# Antibody Fv variants against a Bacillus DUF5082 protein

The target was a DUF5082 domain-containing protein from Bacillus. The antibody Fv sat on a largely helical site, charged and polar at one end and more hydrophobic at the other.

Target sequence: MSHESTLNHIHSTINQKLTDVESRIERVKTAKKEIEKEHETGIVEIRQILHPHLNSHWTGDFANDFDDERDEAHTSMYNIVNGKYEGYISQLERKIFALEIEKHSLELAGAAAKEADHLLSLGEKAVDQLSDKLRSIKNSWSWF

Starting Fv: VH: QVQLQESGPGLVKPSQTLSLTCSFSGFSPSPSLIFEGWIRQPSGKGLEWLAYILEPIIELYNPSLKSRLTISKDTSKNQVSLKITSVTAADTAVYFCARGDDRIPEYWGQGTLVTVSS VL: DIQMTQSTSSLSASVGDRVTITCRASQKLYTNLAWYQQKPGKAVKLLIYYASNLQSGVPSRFSGSGSGTDYTLTISSLQQEDFATYFCQQLKELPLTFGQGTKLEIK

Computed backbone of the complex, before any changes:
């Protein structure tokens, strides 16, 4: 396989993988946005449970005990709902971070491939340097 | 079994370069993204994350120190090194190496004290 | 940068006590928080990751909880070997940052 053909394969592989990883990042970011909106909606619904069921007819220790029990129930529901959404958001953020690392690695591979493009353009004078560069790329990244 | 061992100079003069090396052994190969790097602690003070390196070539630095830090890995020796240039007394600390996945420093060495003094 | 605050720098307790150590972040962590145990001259030990997951090999008397900006480490029945300094650490973003520590001392 010629150096030019090898380098074309490397560029094609990098471009395909970059397109894929960028698409995956955007899909996960969109899913995170959707979860964040559902989180806000769930919190609003919990606040509606706190709307006074008690009216001006309730007074004294009984009314205070009922409000305390409702406040405790609201706190428990809030913690369950908030914790669930925070966990989902955390998982999506970890996925995004891993994808961003993959993207950065592909960008470094792209820079190395551009160096090889320059060596190829120098012709026979740089054949040994180009061969070494292509070997380095194949050794540094397992995609090729 | 699993072992992390720091090696450092003990004493460094101001303005010089501090060099640290960590040797890793006993770890199984992992398909996960593995972080290896350095955290420091001045005497009686809090911990400060310095840098991580990820295979094969991704380097992550604390931005407050980035201009002075260089992290590198020798995969043949399973060693990760840290250099800190232009040291001052503020760089006196116990230096820990650490390793883990998902950015969590899961395994730590016992630390090596580096004193910056004339 | 996310600032981590442990409001209690030192805490005295007796063997058998239930101990709670608290940690507050300057912004929501979404459970991206870890707890560590530090003893002088020894490697730091991971106890809890992602707020509530117990690390392998850590005794079940350790537990973590919390969400948002407020997190706690609980030791249900304190043992002699648990006297140490405890740190929280946020995992949400770089740079990774730590609380200043809570030293747990024998009463």
């Amino acid at each position: 396989m010629s150096h030019e053909s090898t380098l074309n394969h490397i560029h094609s592989t990098i471009n395909q993988k970059l397109t894929d990883v960028e698409s995956r990042i955007e899909r996960v970011k969109t899913a995170k946005k959707e979860i964040e909106k559902e989180h806000e909606t769930g919190i609003v619904e919990i606040r509606q449970i706190l709307h006074p069921h008690l009216n001006s007819h309730w007074t004294g220790d009984f009314a205070n005990d009922f409000d305390d029990e409702r406040d405790e129930a609201h706190t428990s529901m809030y913690n369950i709902v908030n914790g669930k959404y925070e966990g989902y958001i955390s998982q999506l953020e970890r996925k995004i971070f891993a994808l961003e690392i993959e993207k950065h690695s592909l960008e470094l591979a792209g820079a190395a491939a551009k160096e090889a493009d320059h060596l190829l353009s120098l012709g026979e004078k740089a054949v040994d340097q180009l061969s070494d560069k292509l070997r380095s790329i194949k050794n540094s990244w397992s995609w090729f | 079994q699993v072992q992390l061992q720091e090696s450092g100079p003990g004493l460094v003069k101001p303005s010089q370069t501090l060099s640290l090396t960590c040797s890793f052994s006993g770890f199984s190969p992992s398909p996960s993204l593995i972080f290896e790097g350095w955290i420091r602690q001045p005497s009686g003070k809090g911990l400060e994350w310095l840098a991580y390196i990820l295979e094969p070539i991704i380097e992550l630095y604390n931005p407050s120190l980035k201009s002075r830090l260089t992290i590198s890995k020798d995969t043949s020796k399973n060693q990760v090194s840290l250099k800190i240039t232009s040291v001052t007394a503020a760089d006196t600390a116990v230096y820990f190496c650490a390793r883990g996945d998902d950015r969590i420093p899961e395994y730590w060495g016992q630390g090596t004290l580096v004193t910056v003094s004339s | 940068d996310i600032q981590m605050t442990q409001s209690t720098s030192s805490l005295s307790a007796s063997v058998g006590d239930r101990v709670t150590i608290t940690c507050r972040a300057s912004q929501k962590l979404y459970t991206n928080l870890a707890w560590y145990q530090q003893k002088p001259g020894k490697a730091v030990k991971l106890l809890i990751y992602y707020a509530s997951n117990l690390q392998s090999g850590v005794p079940s008397r350790f537990s973590g909880s919390g969400s948002g900006t407020d997190y706690t480490l609980t030791i249900s029945s304190l043992q002699q070997e648990d006297f140490a300094t405890y740190f929280c650490q946020q995992l949400k973003e770089l740079p990774l940052t730590f609380g200043q520590g809570t030293k747990l001392e024998i009463k």

All structures and binding effects described here came from structure prediction, and none was measured at the bench. Antibody residues are marked HC (heavy chain) or LC (light chain) and numbered sequentially along each chain; unmarked residues belong to the target. Each variant was made from the best design so far, called the parent, and compared with it.

## Variant 1: HC I58→V / HC D102→G

In the starting Fv, HC I58 in CDR-H2 lay against I101, H104 and S105, while HC D102 in CDR-H3 formed a salt bridge with R94. Swapping both left predicted binding about the same, and the parent stayed.

Valine kept H104 and S105 but lost I101, which HC L60 picked up. Glycine made no lasting contact. Elsewhere, HC L33 reached A98, HC F35 left F97, and LC N32 hydrogen-bonded to E93, so gains and losses may have cancelled.

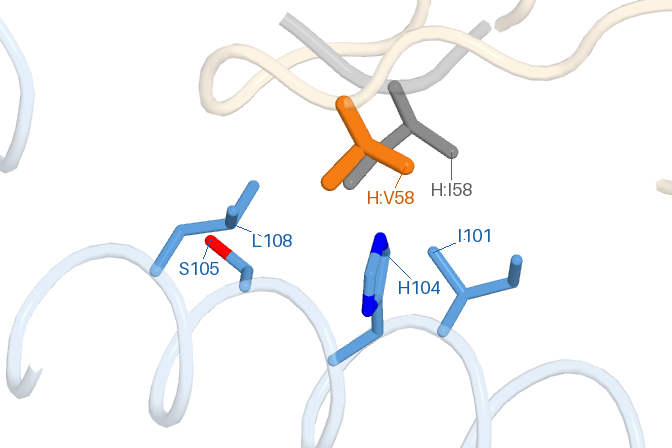
HC I58→V beside I101, H104, S105 and L108, with the old side chain gray, the new one orange and target residues blue. Here and below, any dashes link polar atoms that lie close in one sampled model; a bond that most other predictions lack is treated as absent in the text.

## Variant 2: HC R103→S

HC R103 in CDR-H3 rested against the ring of F97. With serine there, predicted binding was sharply reduced, and the swap was dropped.

The Fv could no longer be placed reliably on the target, so no new contacts could be read. Arginine has a long hydrocarbon stem, and a small polar serine probably could not replace it as cover for the ring.

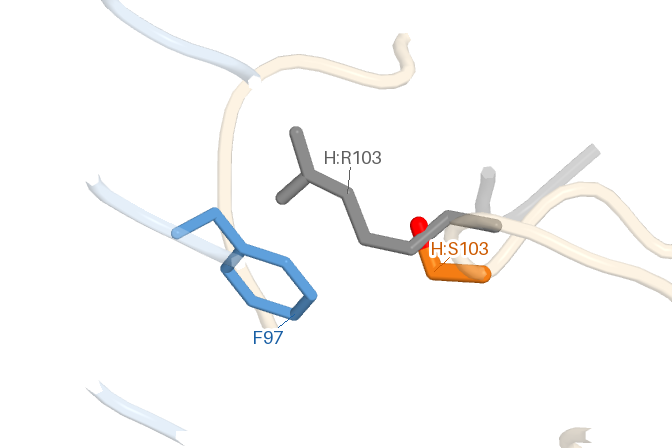
HC R103→S with target F97.

## Variant 3: HC L54→Y / HC I57→H

Both swaps fell in CDR-H2, where HC L54 contacted I101 and HC I57 only grazed L108. The modelled interaction got stronger, and this variant became the parent.

Tyrosine spanned F97 and I101, while histidine hydrogen-bonded to S140 and lay against S140 and W141. HC L33 and HC L60 also closed onto F97, although HC F35 left it and HC D102 lost its salt bridge to R94. Fuller cover of the hydrophobic patch and the reach toward the target's C-terminus were both plausible causes, but neither swap was tested alone.

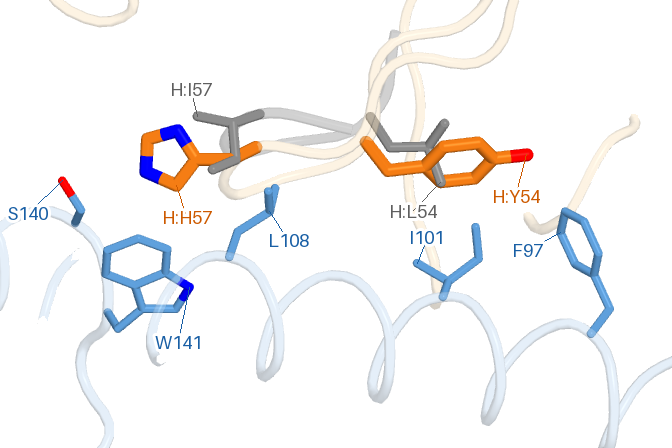
HC L54→Y / HC I57→H among F97, I101, L108, S140 and W141.

## Variant 4: HC I58→V

HC I58, still touching I101, H104 and S105, was now shortened with no accompanying swap. Predicted binding improved, and the valine was carried forward.

It kept the same partners. LC N32 gained a hydrogen bond to E93, while HC H57 eased away from S140 and LC K92 approached the like-charged K32. The smaller side chain may have let the Fv settle differently, though the contacts gave no clear explanation. Variant 1 had a different parent and a second swap, either of which could have hidden the benefit.

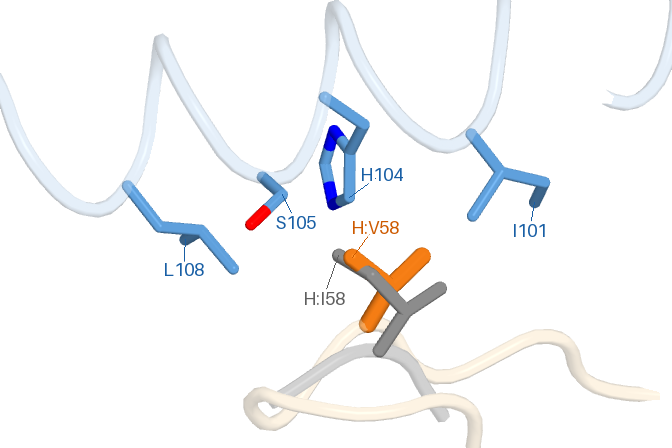
HC I58→V next to I101, H104, S105 and L108.

## Variant 5: HC R103→H

Histidine replaced the CDR-H3 arginine that leaned on F97. The modelled interaction got weaker, so arginine stayed.

Histidine still touched F97, and the contacts alone did not account for the loss. Its short, rigid, fairly polar ring may have fitted the phenylalanine less well than arginine's flexible stem.

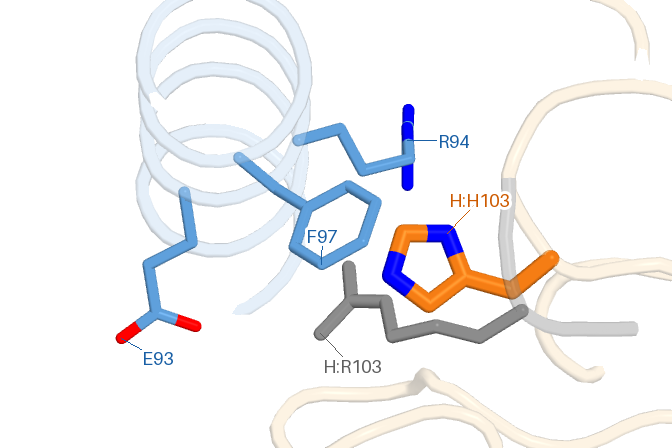
HC R103→H near E93, R94 and F97.

## Variant 6: LC Y30→E

LC Y30 in CDR-L1 lay across E86 and I89 and made a backbone hydrogen bond to S90. Glutamate left predicted binding essentially unchanged and was not kept.

It held on to I89, lost the S90 bond and put a negative charge near E86. Across the interface, HC H57 regained its packing on S140. Tolerance of a like charge suggested that this edge of the site was forgiving, perhaps because water could screen it.

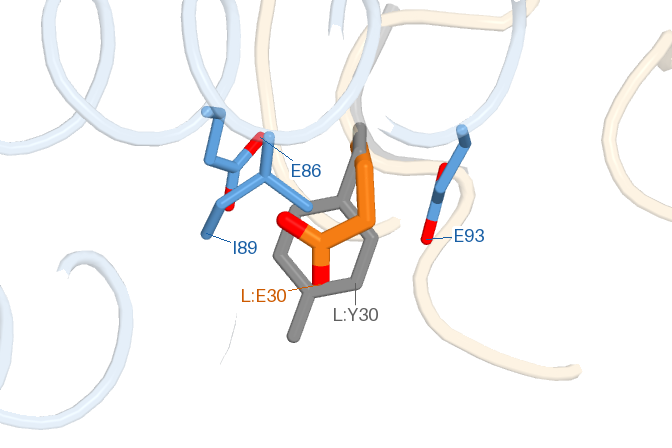
LC Y30→E with E86, I89 and E93.

## Variant 7: LC Y30→G / LC K92→T

This pair removed the same tyrosine from E86 and I89, along with the CDR-L3 lysine that formed a salt bridge with E93 and sat near K32. The modelled interaction held about level, and the parent was retained.

Glycine only brushed E86 and S90, and threonine had no persistent partner. LC T31 formed hydrogen bonds to S90 and R94, while LC N32 lost its bond to S90. Neighbouring polar groups seemed able to make up for the missing contacts.

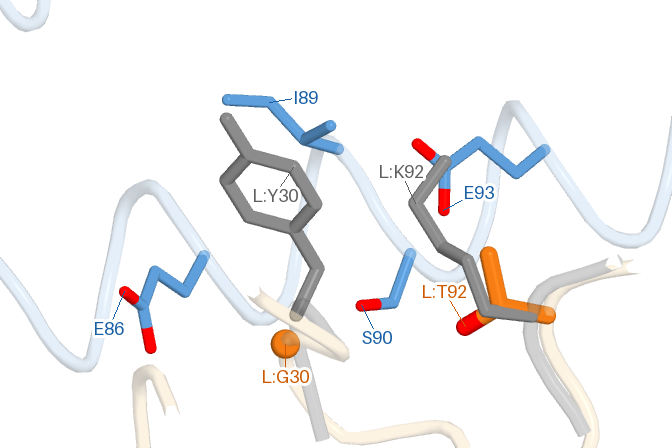
LC Y30→G / LC K92→T facing E86, I89, S90 and E93.

## Variant 8: HC P56→N

HC P56 in CDR-H2 sat against S140 and W141. Asparagine improved predicted binding, making this variant the new parent.

The new residue lay against S105 instead and made a backbone hydrogen bond to it. Next door, HC H57 settled onto S140 and bonded to its backbone. Proline restricts a loop's shape and lacks a backbone NH, so replacing it probably let CDR-H2 engage both the helix and the C-terminal segment more comfortably.

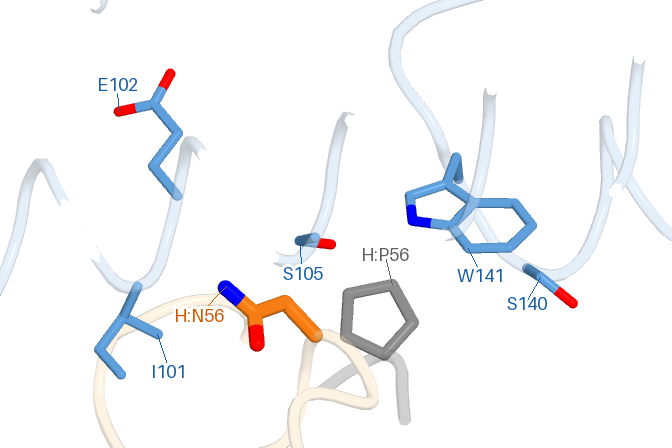
HC P56→N among I101, E102, S105, S140 and W141.

## Variant 9: HC R103→V

Valine took the place of HC R103 against F97. There was no real change in predicted binding, and arginine remained in the parent.

Valine preserved the F97 contact, while R94 gained a salt bridge to HC D102 and hydrogen bonds to LC N32 and the LC L91 backbone. Set beside serine and histidine, each tried on an earlier parent, this suggested that aliphatic surface mattered more here than charge or length. The added R94 contacts may also have offset a loss.

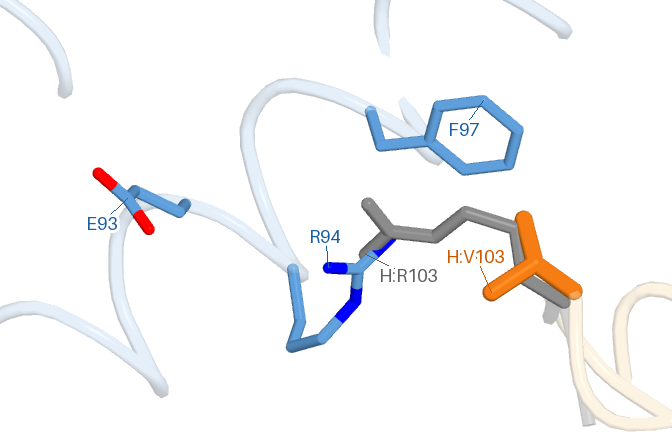
HC R103→V alongside E93, R94 and F97.

## Variant 10: LC Y50→S

LC Y50 in CDR-L2 leaned on R94. Cutting it back to serine made little difference to the modelled interaction, and the parent stood.

Serine scarcely reached R94, and LC N32 lost its hydrogen bond to E93. Tyrosine often pairs well with arginine, but this pairing apparently contributed little.

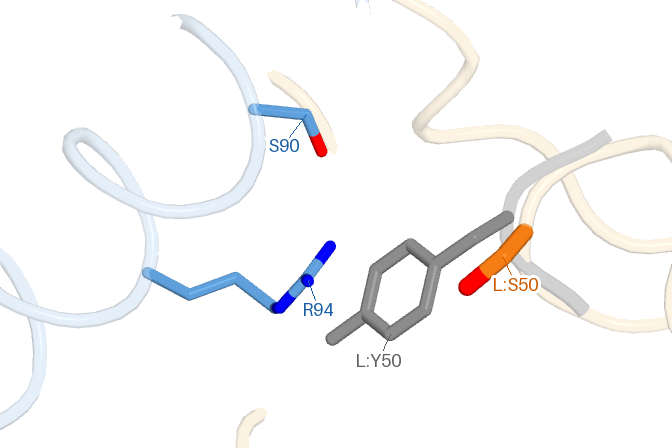
LC Y50→S beside S90 and R94.

## Variant 11: HC L33→V / LC K92→R

HC L33 in CDR-H1 touched F97, A98 and I101, and LC K92 was paired with E93. Predicted binding was about unchanged, so neither swap was adopted.

Valine kept A98 and I101 but fell short of F97. Arginine maintained the salt bridge while coming close to the positive K32. Both swaps conserved the chemistry, and other HC residues probably covered F97 well enough.

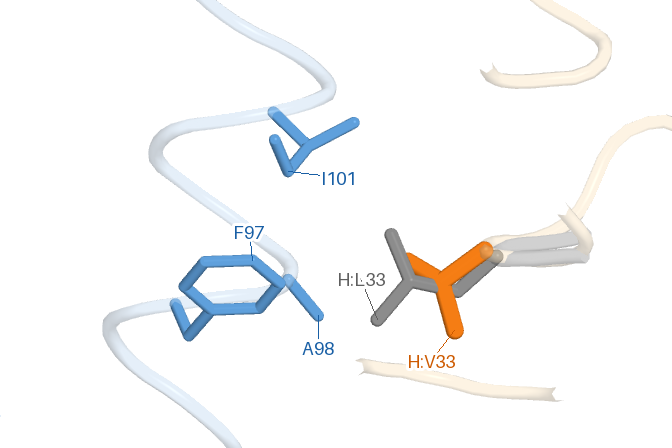
HC L33→V with F97, A98 and I101.

## Variant 12: HC Y54→R / LC Y30→T

HC Y54 covered F97 and I101, while LC Y30 contacted E86, I89 and, through its backbone, S90. The modelled interaction became much weaker, and the variant was discarded.

Arginine left F97 and hardly met I101. HC L60 and HC D102 also came off F97, although HC F35 returned to it. Threonine kept the S90 bond and added one to E93, but framework residue LC G68 lost its backbone bond to E86.

Since other swaps of LC Y30 had been tolerated, the likelier cause was trading an aromatic ring for a charge on the hydrophobic patch. The paired swaps could not prove that.

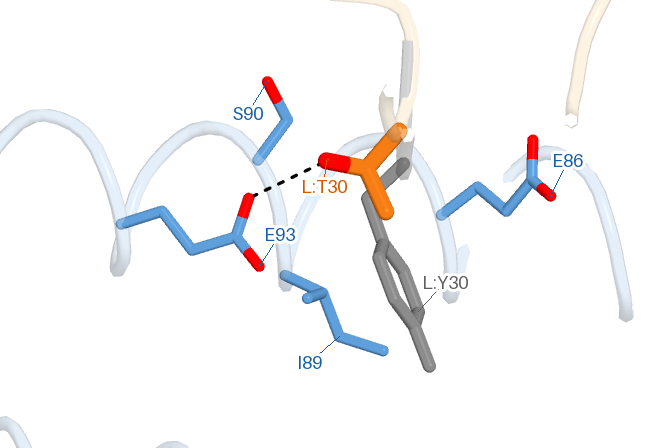
LC Y30→T near E86, I89, S90 and E93.

## Variant 13: HC L33→I

HC L33, in contact with F97, A98 and I101, was exchanged for its isomer. Predicted binding stayed level with the parent, which kept its leucine.

Isoleucine reached the same residues, suggesting that hydrophobic character counted for more here than the position of the branch.

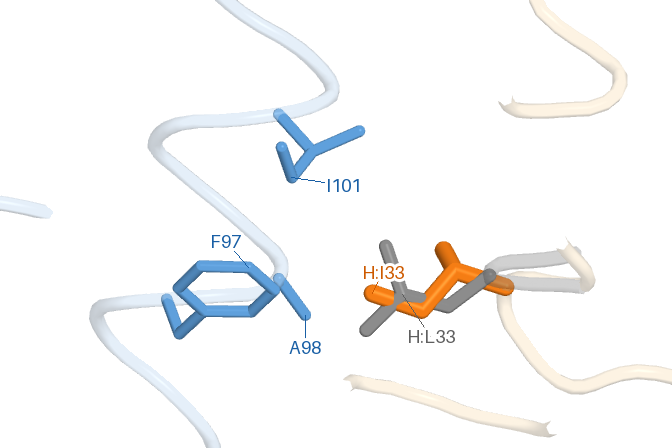
HC L33→I against F97, A98 and I101.

## Variant 14: LC K28→Q

LC K28 in CDR-L1 had no consistent contact with the target. With glutamine, the modelled interaction was about as strong as before, and the swap was set aside.

Glutamine did form a hydrogen bond to E86. At the rim of an interface, such a bond may do little more than replace one with water.

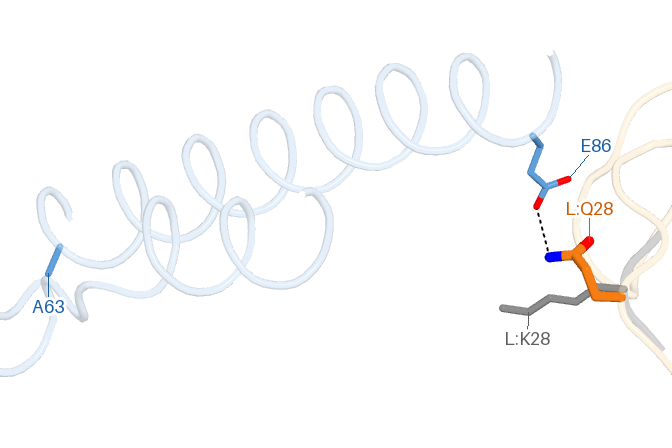
LC K28→Q with target A63 and E86.

## Variant 15: LC T31→M

LC T31, also in CDR-L1, only skimmed E86 and S90. Methionine had no appreciable effect on predicted binding and was not carried forward.

The longer side chain made the same glancing contacts, probably because this polar surface offered it no hydrophobic pocket.

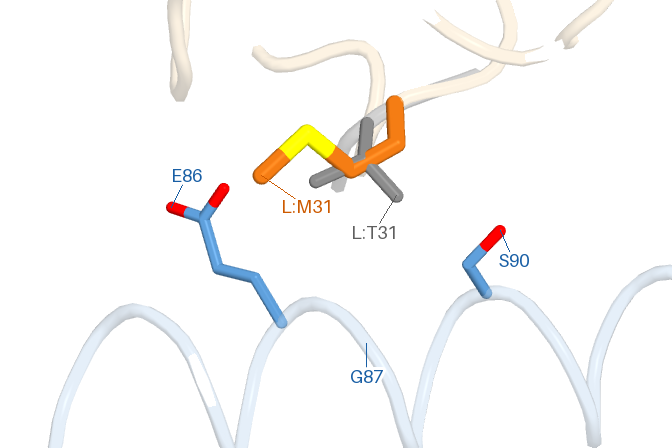
LC T31→M beside E86, G87 and S90.

## Variant 16: HC D102→G / LC K28→R

In this parent HC D102 rested on F97, while LC K28 had no regular partner. Swapping both left predicted binding much as it was, and the parent stayed.

Glycine nearly lost touch with F97, and arginine formed a salt bridge with E86. The effects may have balanced, or both may have been small. As in variant 1, losing the aspartate was tolerated alongside another swap.

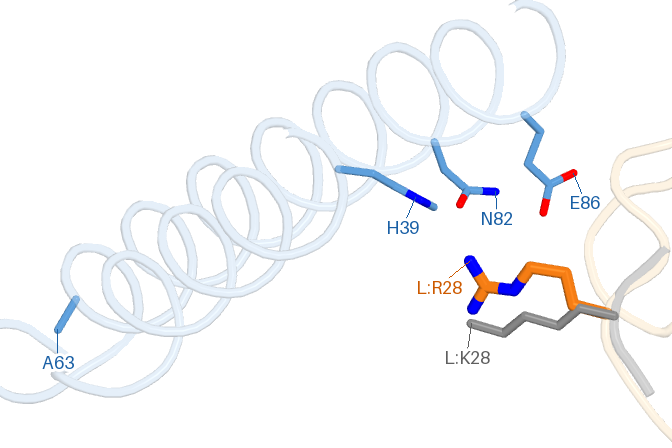
LC K28→R among target H39, A63, N82 and E86.

## Variant 17: LC K92→P

LC K92 lay along E93 and formed a salt bridge with it. Proline left the modelled interaction effectively unchanged, so lysine was retained.

Proline made only slight contact with E93, which paired with HC R103 instead. LC Y30 and LC T31 added contacts to S90, while HC D102 left F97. The substitute salt bridge may have cushioned the loss of the lysine.

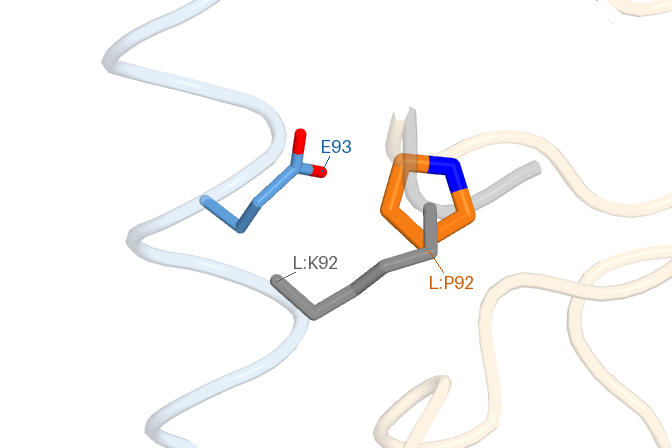
LC K92→P next to E93.

## The best design

Variant 8 finished as the best design, with predicted binding greatly improved over the start. It carried HC L54→Y / HC P56→N / HC I57→H / HC I58→V, all in CDR-H2, and its interface was modelled with confidence.

Final Fv: VH: QVQLQESGPGLVKPSQTLSLTCSFSGFSPSPSLIFEGWIRQPSGKGLEWLAYIYENHVELYNPSLKSRLTISKDTSKNQVSLKITSVTAADTAVYFCARGDDRIPEYWGQGTLVTVSS VL: DIQMTQSTSSLSASVGDRVTITCRASQKLYTNLAWYQQKPGKAVKLLIYYASNLQSGVPSRFSGSGSGTDYTLTISSLQQEDFATYFCQQLKELPLTFGQGTKLEIK

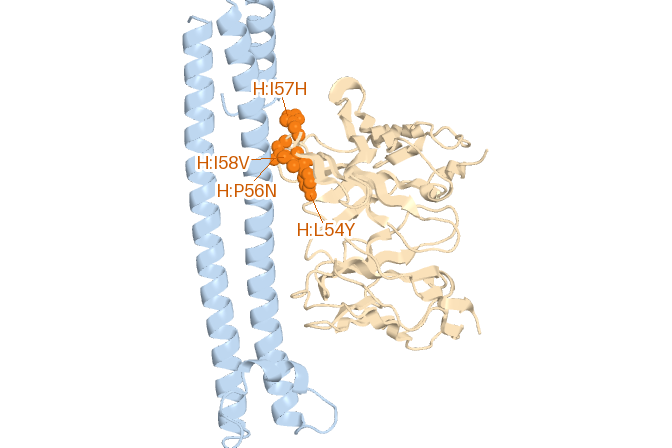
The whole final complex, with the target pale blue, the Fv pale orange and side chains that differ from the start as orange spheres.

## What the predictions favored on this target

The predictions favored hydrophobic cover over F97 and I101, supplied by HC Y54, HC L60 and aliphatic surface at HC 33 and HC 103. Leucine, isoleucine and, in a paired swap, valine all served at HC 33, while arginine or valine served at HC 103. Further along, they favored HC N56 bonding to S105 and a compact HC V58 against I101, H104 and S105. HC H57 reached S140 and W141, though its benefit was never separated from that of HC Y54.

The LC contacts with E86, S90, E93 and R94 accepted varied side chains, and extra polar bonds there brought no clear predicted gain. The swaps to avoid lay around F97: serine above all at HC 103, histidine at the same position, and probably arginine in place of the aromatic ring at HC 54.